The target was the type IV pilus biogenesis protein PilP from Roseobacteraceae.

Target sequence: MTSKTPPHVAAQATQSGVLQNRARLTLIGVMGSQKAPRALLMTSSGRTLRVELGDRTPSGKVVAIDAHSIVLNGGQGATRLSMPN

Starting antibody Fv, with heavy (HC) and light (LC) chains each numbered sequentially: VH: QVQLVQSGAEVKKPGASVKVSCKASGYTFLNYNINWMRQAPGQGLEWMGWIFPLISSPTYADKFQGRVTFTLDTSISTAYMELSRLRSDDTAVYYCARENSALGFGFDYWGQGTLVTVSS VL: DVVMTQSPLSLPVTLGQPASISCRSSQSLVGLDGKNLLHWYLQKPGQSPQLLIYLASNRFSGVPDRFSGSGSGTDFTLKISRVEAEDVGVYYCMQAIKSPDTFGQGTKLEIK

Here is the predicted structure of the unmutated complex.
Amino acid sequence: MTSKTPPHVAAQATQSGVLQNRARLTLIGVMGSQKAPRALLMTSSGRTLRVELGDRTPSGKVVAIDAHSIVLNGGQGATRLSMPN
Amino acid sequence: QVQLVQSGAEVKKPGASVKVSCKASGYTFLNYNINWMRQAPGQGLEWMGWIFPLISSPTYADKFQGRVTFTLDTSISTAYMELSRLRSDDTAVYYCARENSALGFGFDYWGQGTLVTVSS
Amino acid sequence: DVVMTQSPLSLPVTLGQPASISCRSSQSLVGLDGKNLLHWYLQKPGQSPQLLIYLASNRFSGVPDRFSGSGSGTDFTLKISRVEAEDVGVYYCMQAIKSPDTFGQGTKLEIK
């Protein structure tokens, strides 16, 4: 069985010396309507979280949702989480 | 040190538009959402929406959808709020504020405010 | 929308005496990380608001320790142990859990 690491892991290393958030989130689904998109995230403990634009997660505020990814603003620049292939 | 400096007071007629600027300094402009609020004379604070400068991604409160536009000039670390089709009940002081995710998304620094007066 | 209700709306206080302001939300403000997404601001006369307390109970930088915040879920309190003249202004609570962000109506603290 092959492990899936989202291809956006590199975005997490954007700033030297900044405290890193330890909450790891995985994007497992994008859903909802075109005017009210939602995403399904999974925490490192396996819990699922349903989020929409403007929701605040341990990894940042949801600032964008598109068909295959979500963007979070955690204060260290943007983190993009993409659907596993 | 973090500072947000807004443009000066404006007097407008009903039906006009106004554009308020918010120039940021002392921090990495691209990394923090900018929120806009207003306060009518003698009233409380009303949230208008936010923009994330890194990707130029605005979100507007439903009440202002279709009348308000948030834009940026990242080369001079400046955010703008434009409100169109003004009416007398848009008379208010307009504020920009920096949102800090490390403080639970509190607004840690505010501009000095811009009075917009809409009168016939 | 999350409705934020403050009481009292007017709070006359004698210098040196304690003051207490209540803020109640129409839904829980506990975020996904277990923290209360509730902030307090002070707007002094003629000034813009300034952050006072974040995440219900943490003092922002430079805020005197006579200010304290408490509460969780839907009920929150701001306390001033000894009111000073510089504490005059309007106090607002704000929730940051759901868009749109919403503020309480404000509590005007005055020296009587």

All structures and binding effects were computed rather than measured, and may be mistaken.

Computationally, the mutant carrying E to T at HC position 99 and K to H at LC position 98 bound far less favorably than the starting design. HC E99 had formed a salt bridge with target K61, and LC K98 with target E52. The mutant could not be placed reliably, but losing these charge pairs was a plausible cause. The starting sequence remained the working design.

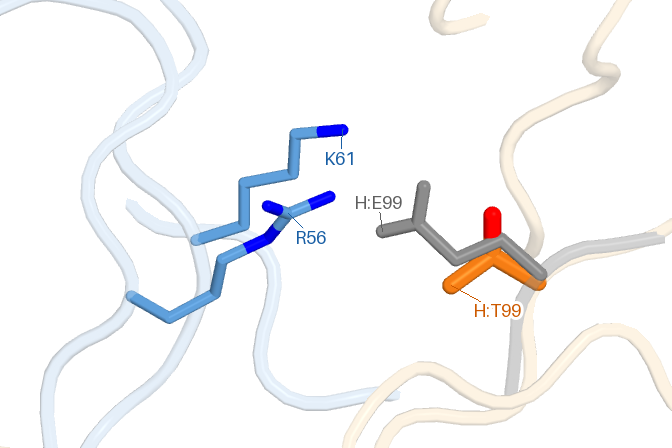
E to T at HC position 99, overlaid on the earlier pose, with the old side chain gray, the new one orange, and target R56 and K61 blue. These views use one predicted model apiece and draw its polar contacts as dashes; only those that persist from model to model count as bonds in the text.

N to I at HC position 33 was modeled with W to I at HC position 50, and the pair appeared to impair binding severely. HC N33 had hydrogen-bonded to target N73, while HC W50 lay against target K61 and V63. No dependable pose emerged. Isoleucine may have been unable to replace the broad indole surface, although the mutations were not separated.

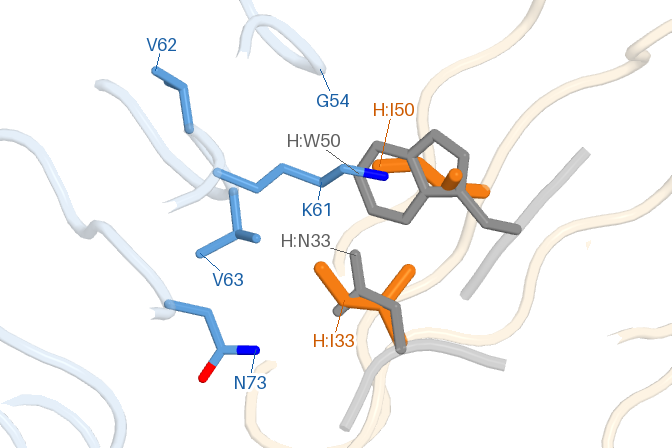
N to I at HC position 33 and W to I at HC position 50, with target G54, K61, V62, V63 and N73.

For N to L at HC position 33 with S to N at HC position 101, the predicted effect on binding was neutral. HC L33 exchanged the hydrogen bond to target N73 for nonpolar contact with V63. HC S101 had bonded to the backbone of target G74 and G75, whereas asparagine bonded to N73 and G74. Hydrogen bonds from HC N31 and S57 disappeared, so gains and losses may have canceled. Neither mutation was retained.

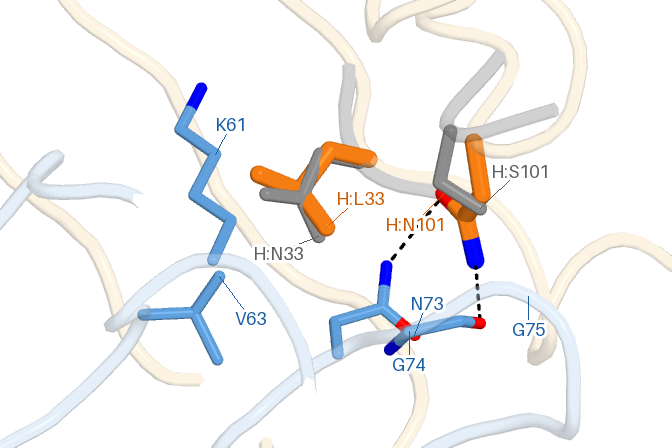
N to L at HC position 33 and S to N at HC position 101, the old binder overlaid on the new pose, with target V63, N73, G74 and G75.

In the calculations, the mutant carrying N to L at HC position 31 and N to T at HC position 33 bound less favorably than the working design. Both asparagines had hydrogen-bonded to target N73, in the case of HC N31 through a backbone interaction. The new pose was too uncertain to show what replaced these bonds.

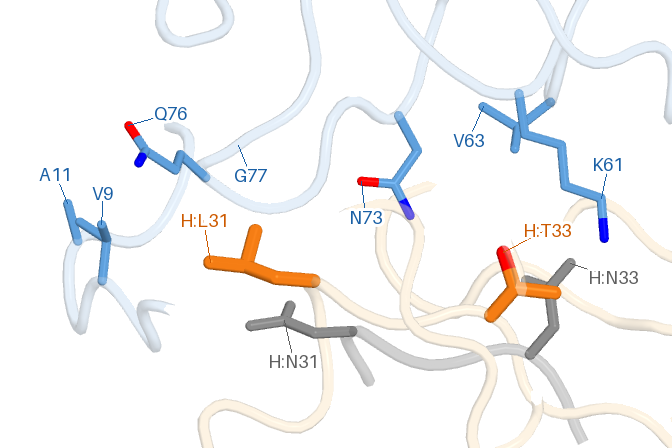
N to L at HC position 31 and N to T at HC position 33, with target residues including K61, V63 and N73.

When L to N at HC position 54 was modeled, binding appeared essentially unaffected. Leucine had rested against target A78, whereas asparagine only grazed G77 and A78. HC W50 and I55 gained contact with target G54 and V71, respectively, so the leucine was probably either dispensable or compensated for. The mutation was not kept.

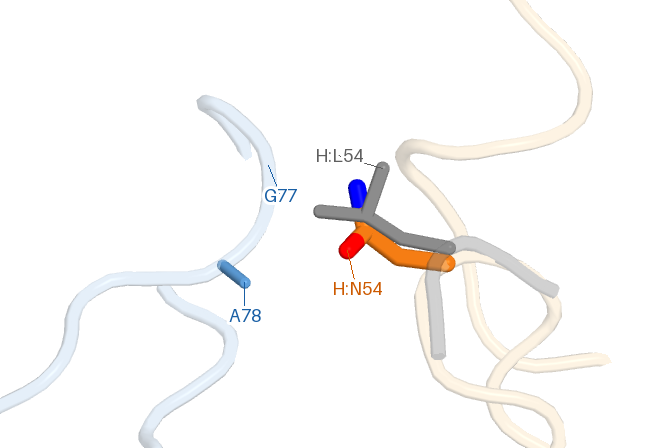
L to N at HC position 54, with target G77 and A78.

The combination of D to N at LC position 33 and A to V at LC position 96 was predicted to destabilize binding. LC D33 had only brushed target P58, but LC A96 had made a backbone hydrogen bond with target R56. A branched side chain might have disturbed that bond, though no reliable pose was available to confirm this.

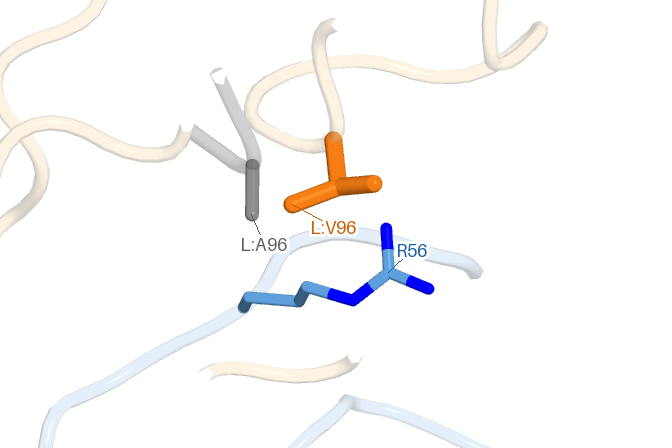
A to V at LC position 96, with target R56.

Computationally, the mutant carrying N to L at HC position 33 and S to A at HC position 101 bound more favorably than the working design, and replaced it. Hydrogen bonds gave way to packing, with HC L33 against target V63 and N73, and HC A101 against target N73 and G74. The earlier leucine mutant differed only in having asparagine at HC position 101, suggesting that a small methyl group suited this glycine-rich target loop better in that background.

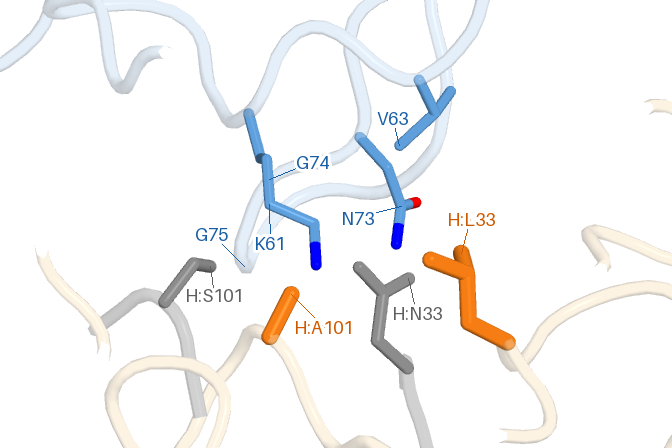
N to L at HC position 33 and S to A at HC position 101, with target K61, V63, N73, G74 and G75.

Modeled together, F to I at HC position 105 and A to L at LC position 96 appeared to impair binding. HC F105 had lain against target R56 and K61, and LC A96 had bonded to the same arginine. Neither replacement held a steady contact, and the pose shifted. Aromatic faces pair well with long cationic side chains, an interaction that isoleucine probably could not reproduce.

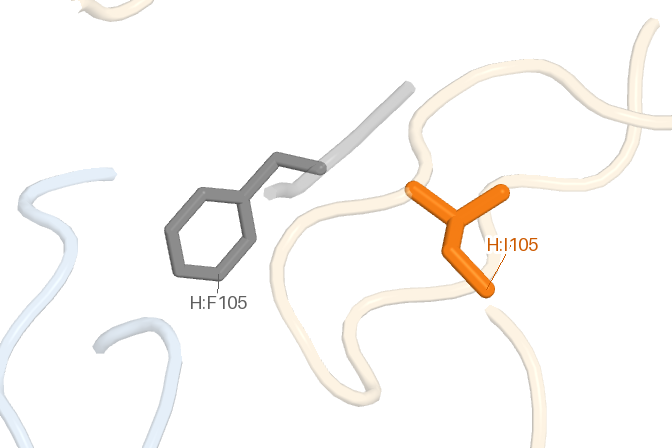
F to I at HC position 105, with the old binder overlaid on the new pose.

For S to T at HC position 57 with G to F at LC position 31, the predicted effect on binding was stabilizing, and both were carried forward. The glycine had made no steady contact, whereas LC F31 covered target R56, T57 and P58. HC T57 lost the serine's marginal contact with target V63 and A64. The added aromatic surface offered one explanation, but the pose also shifted, bringing HC L33 onto target K61 and HC W50 onto target V63.

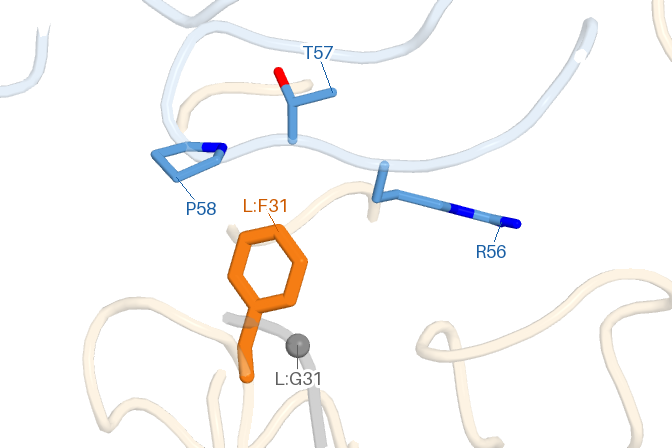
G to F at LC position 31, with target R56, T57 and P58.

The mutant carrying N to S at HC position 31 was computed to bind comparably to the working design and was not adopted. Both residues only skimmed target N73, consistent with a position that had become peripheral. HC E99 lost its packing against target K61 but kept the salt bridge.

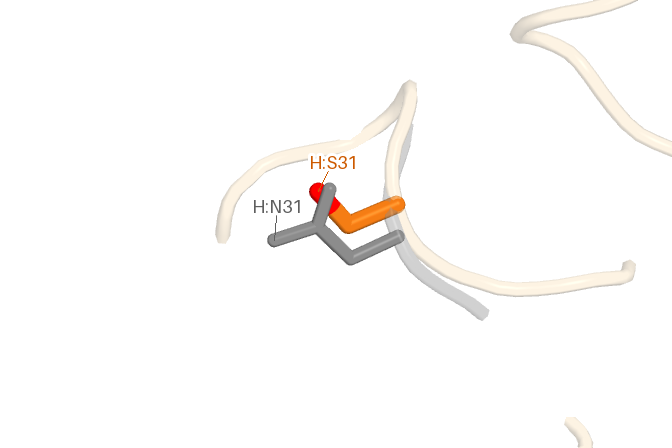
N to S at HC position 31.

W to Y at HC position 50 was modeled with I to Y at HC position 55, and binding appeared greatly impaired. HC W50 had spanned target G54, K61 and V63, while tyrosine retained only K61. HC I55 had rested on target A64, whereas HC Y55 scarcely reached target K4 and A64. Aromatic character alone seemed insufficient to preserve the fit along this strand.

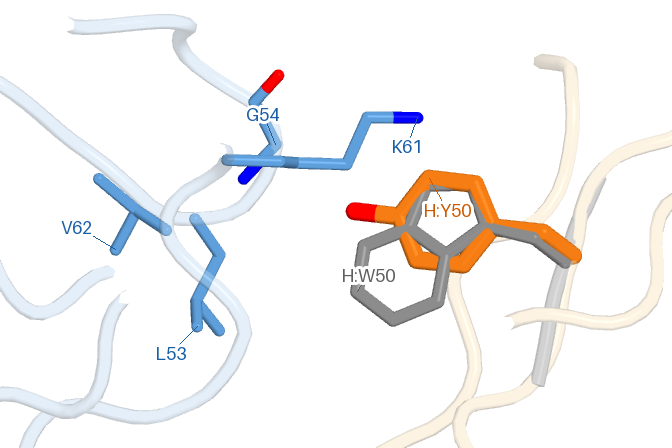
W to Y at HC position 50, the old binder overlaid on the new pose, with target L53, G54, K61 and V62.

The pairing of W to L at HC position 50 and E to Y at HC position 99 was predicted to be strongly destabilizing for binding. Both original residues had engaged target K61, tryptophan through packing and glutamate through charge as well. The mutant had no trustworthy pose, plausibly because the lysine lost an aromatic and an acidic partner at once.

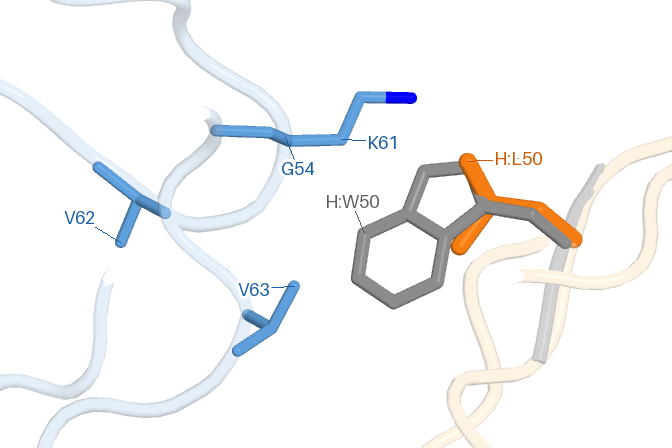
W to L at HC position 50, overlaid on the earlier pose, with target G54, K61, V62 and V63.

In the calculations, the mutant carrying I to L at HC position 55 and S to Q at LC position 99 bound more favorably, and became the working design. Packing at HC position 55 moved from target A64 to V71, and HC T57 gained a hydrogen bond to the backbone of target V63. LC Q99 lightly touched target L53, G54 and R56, where serine had brushed only R56. A better fit against the hydrophobic strand residues may have contributed, although neither mutation was tested alone.

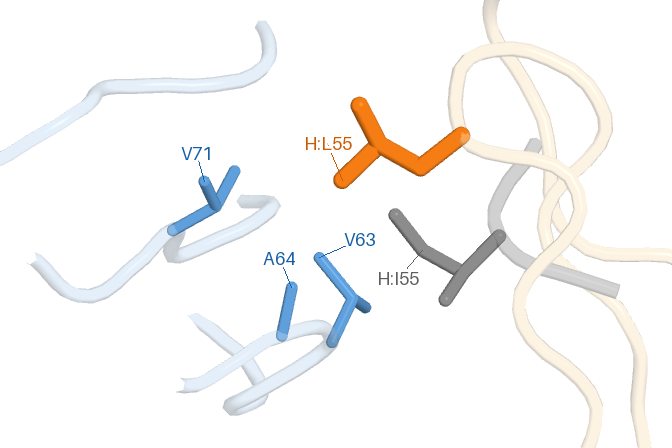
I to L at HC position 55, with target V63, A64 and V71.

When L to G at HC position 33 and Q to S at LC position 99 were modeled, binding appeared sharply weakened. HC L33 had sat among target K61, V63 and N73, while LC Q99 had made only glancing contacts. The binding geometry became uncertain. Glycine probably left a central cavity, though the LC reversion may have added to the loss.

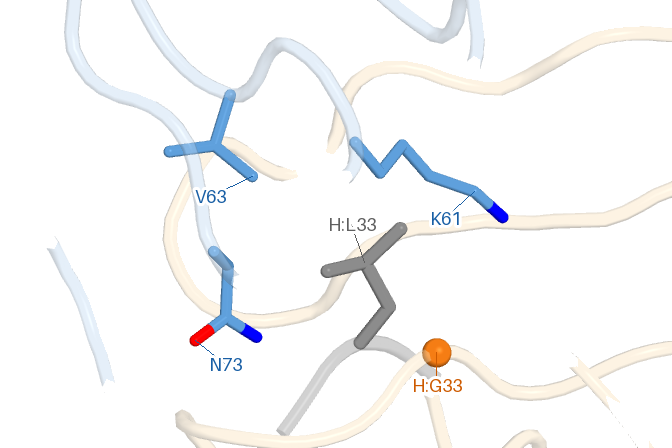
L to G at HC position 33, with target K61, V63 and N73.

For F to L at HC position 105 with I to F at LC position 97, the prediction was a large destabilization of binding. HC F105 had covered target R56, G60 and K61, and LC I97 had grazed target R56. Neither new residue made steady contact, the pose moved, and the salt bridge between LC D101 and target R56 was lost. As with isoleucine, an aliphatic residue seemed a poor substitute for the ring, although both tests included a second mutation.

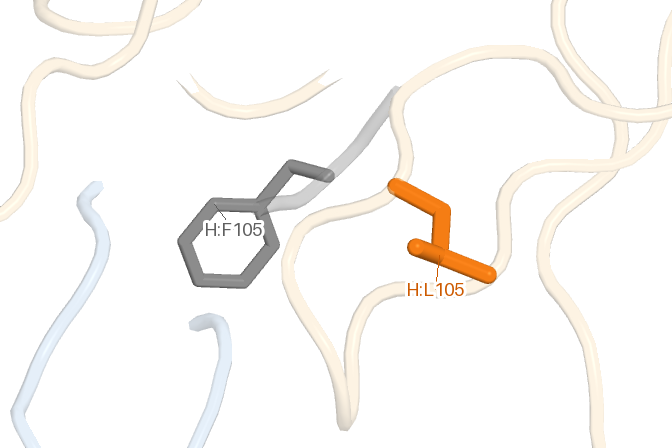
F to L at HC position 105, with the old binder overlaid on the new pose.

Computationally, the mutant carrying L to E at LC position 32 and I to E at LC position 97 bound comparably to the working design. LC E32 preserved the leucine's contact with target P58 and added a salt bridge to target R47, while LC position 97 stayed at the fringe of target R56. The cost of desolvating the charges may have offset the new pairing. Neither mutation was kept.

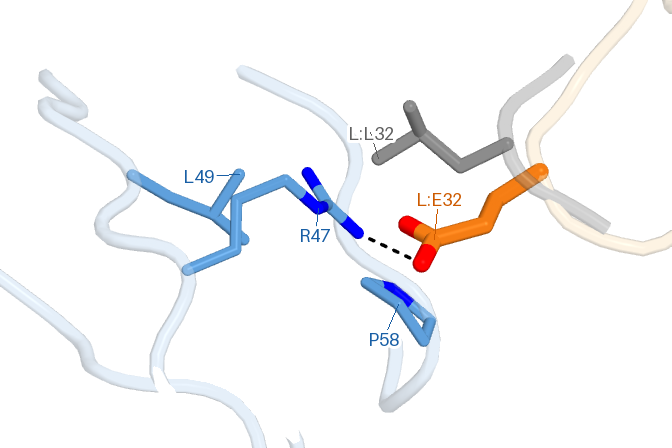
L to E at LC position 32, with target R47, L49 and P58.

Modeled alone, P to K at HC position 58 appeared to enhance binding, and it was retained. Proline had made no steady contact, and lysine only just reached target L53, which hardly explained the gain. Neighboring HC T57 newly settled against target A64, so removing the proline's backbone constraint may have helped indirectly.

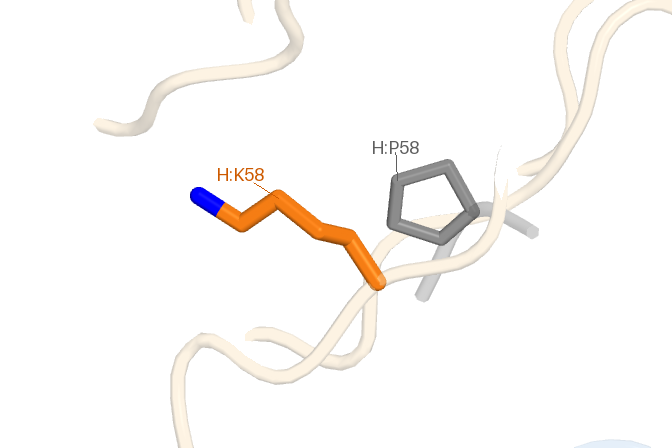
P to K at HC position 58.

The combination of A to N at HC position 101 and F to N at LC position 31 was predicted to be neutral for binding. HC N101 kept the alanine's contact with target G74, and added packing against target N73 and a hydrogen bond to its backbone. LC N31 only grazed target R56 and T57, where phenylalanine had covered both along with P58. A gain on one chain may have balanced a loss on the other, and the working design was unchanged.

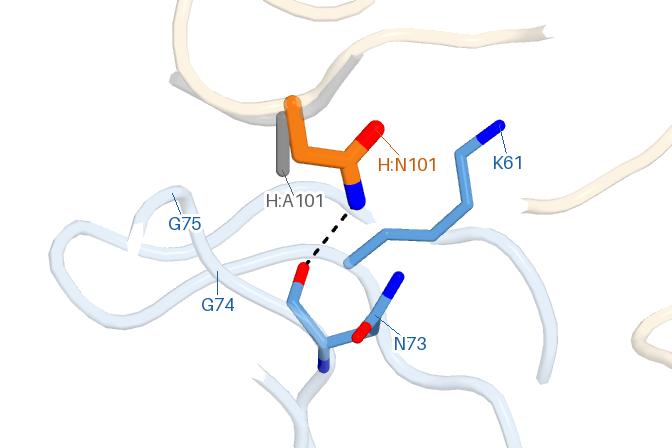
A to N at HC position 101, with target K61, N73, G74 and G75.

The best design overall carried HC L33, L55, T57, K58 and A101 together with LC F31 and Q99. It had a confidently modeled interface and was predicted to bind far more favorably than the starting design.

Final sequence: VH: QVQLVQSGAEVKKPGASVKVSCKASGYTFLNYLINWMRQAPGQGLEWMGWIFPLLSTKTYADKFQGRVTFTLDTSISTAYMELSRLRSDDTAVYYCARENAALGFGFDYWGQGTLVTVSS VL: DVVMTQSPLSLPVTLGQPASISCRSSQSLVFLDGKNLLHWYLQKPGQSPQLLIYLASNRFSGVPDRFSGSGSGTDFTLKISRVEAEDVGVYYCMQAIKQPDTFGQGTKLEIK

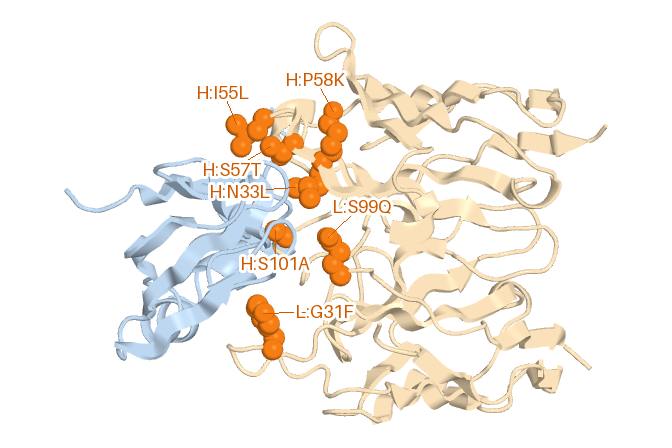
The final complex, with the target pale blue, the binder pale orange and side chains that differ from the start shown as orange spheres.

Taken together, the predictions favored a binder that met target K61 and R56 with both acidic and aromatic partners. HC E99 and LC D101 supplied the respective salt bridges, HC W50 and F105 provided the rings, and LC A96 made a backbone hydrogen bond with the arginine. Along the target strands bearing V63, V71 and N73, they favored nonpolar packing from HC L33, F52 and L55, supported by a hydrogen bond from HC T57 and by lysine in place of proline at HC position 58. Alanine at HC position 101 suited the loop at target G74, although asparagine was tolerated, and LC F31 and L32 covered the loop around target P58.

The predictions disfavored mutants that shrank HC W50, replaced HC F105 with an aliphatic residue, removed the charge of HC E99, reduced HC L33 to glycine or enlarged LC A96, though each of these lessons came from paired mutations. Mutants that placed new polar residues at the periphery, even one that gained a salt bridge to target R47, often brought no predicted benefit.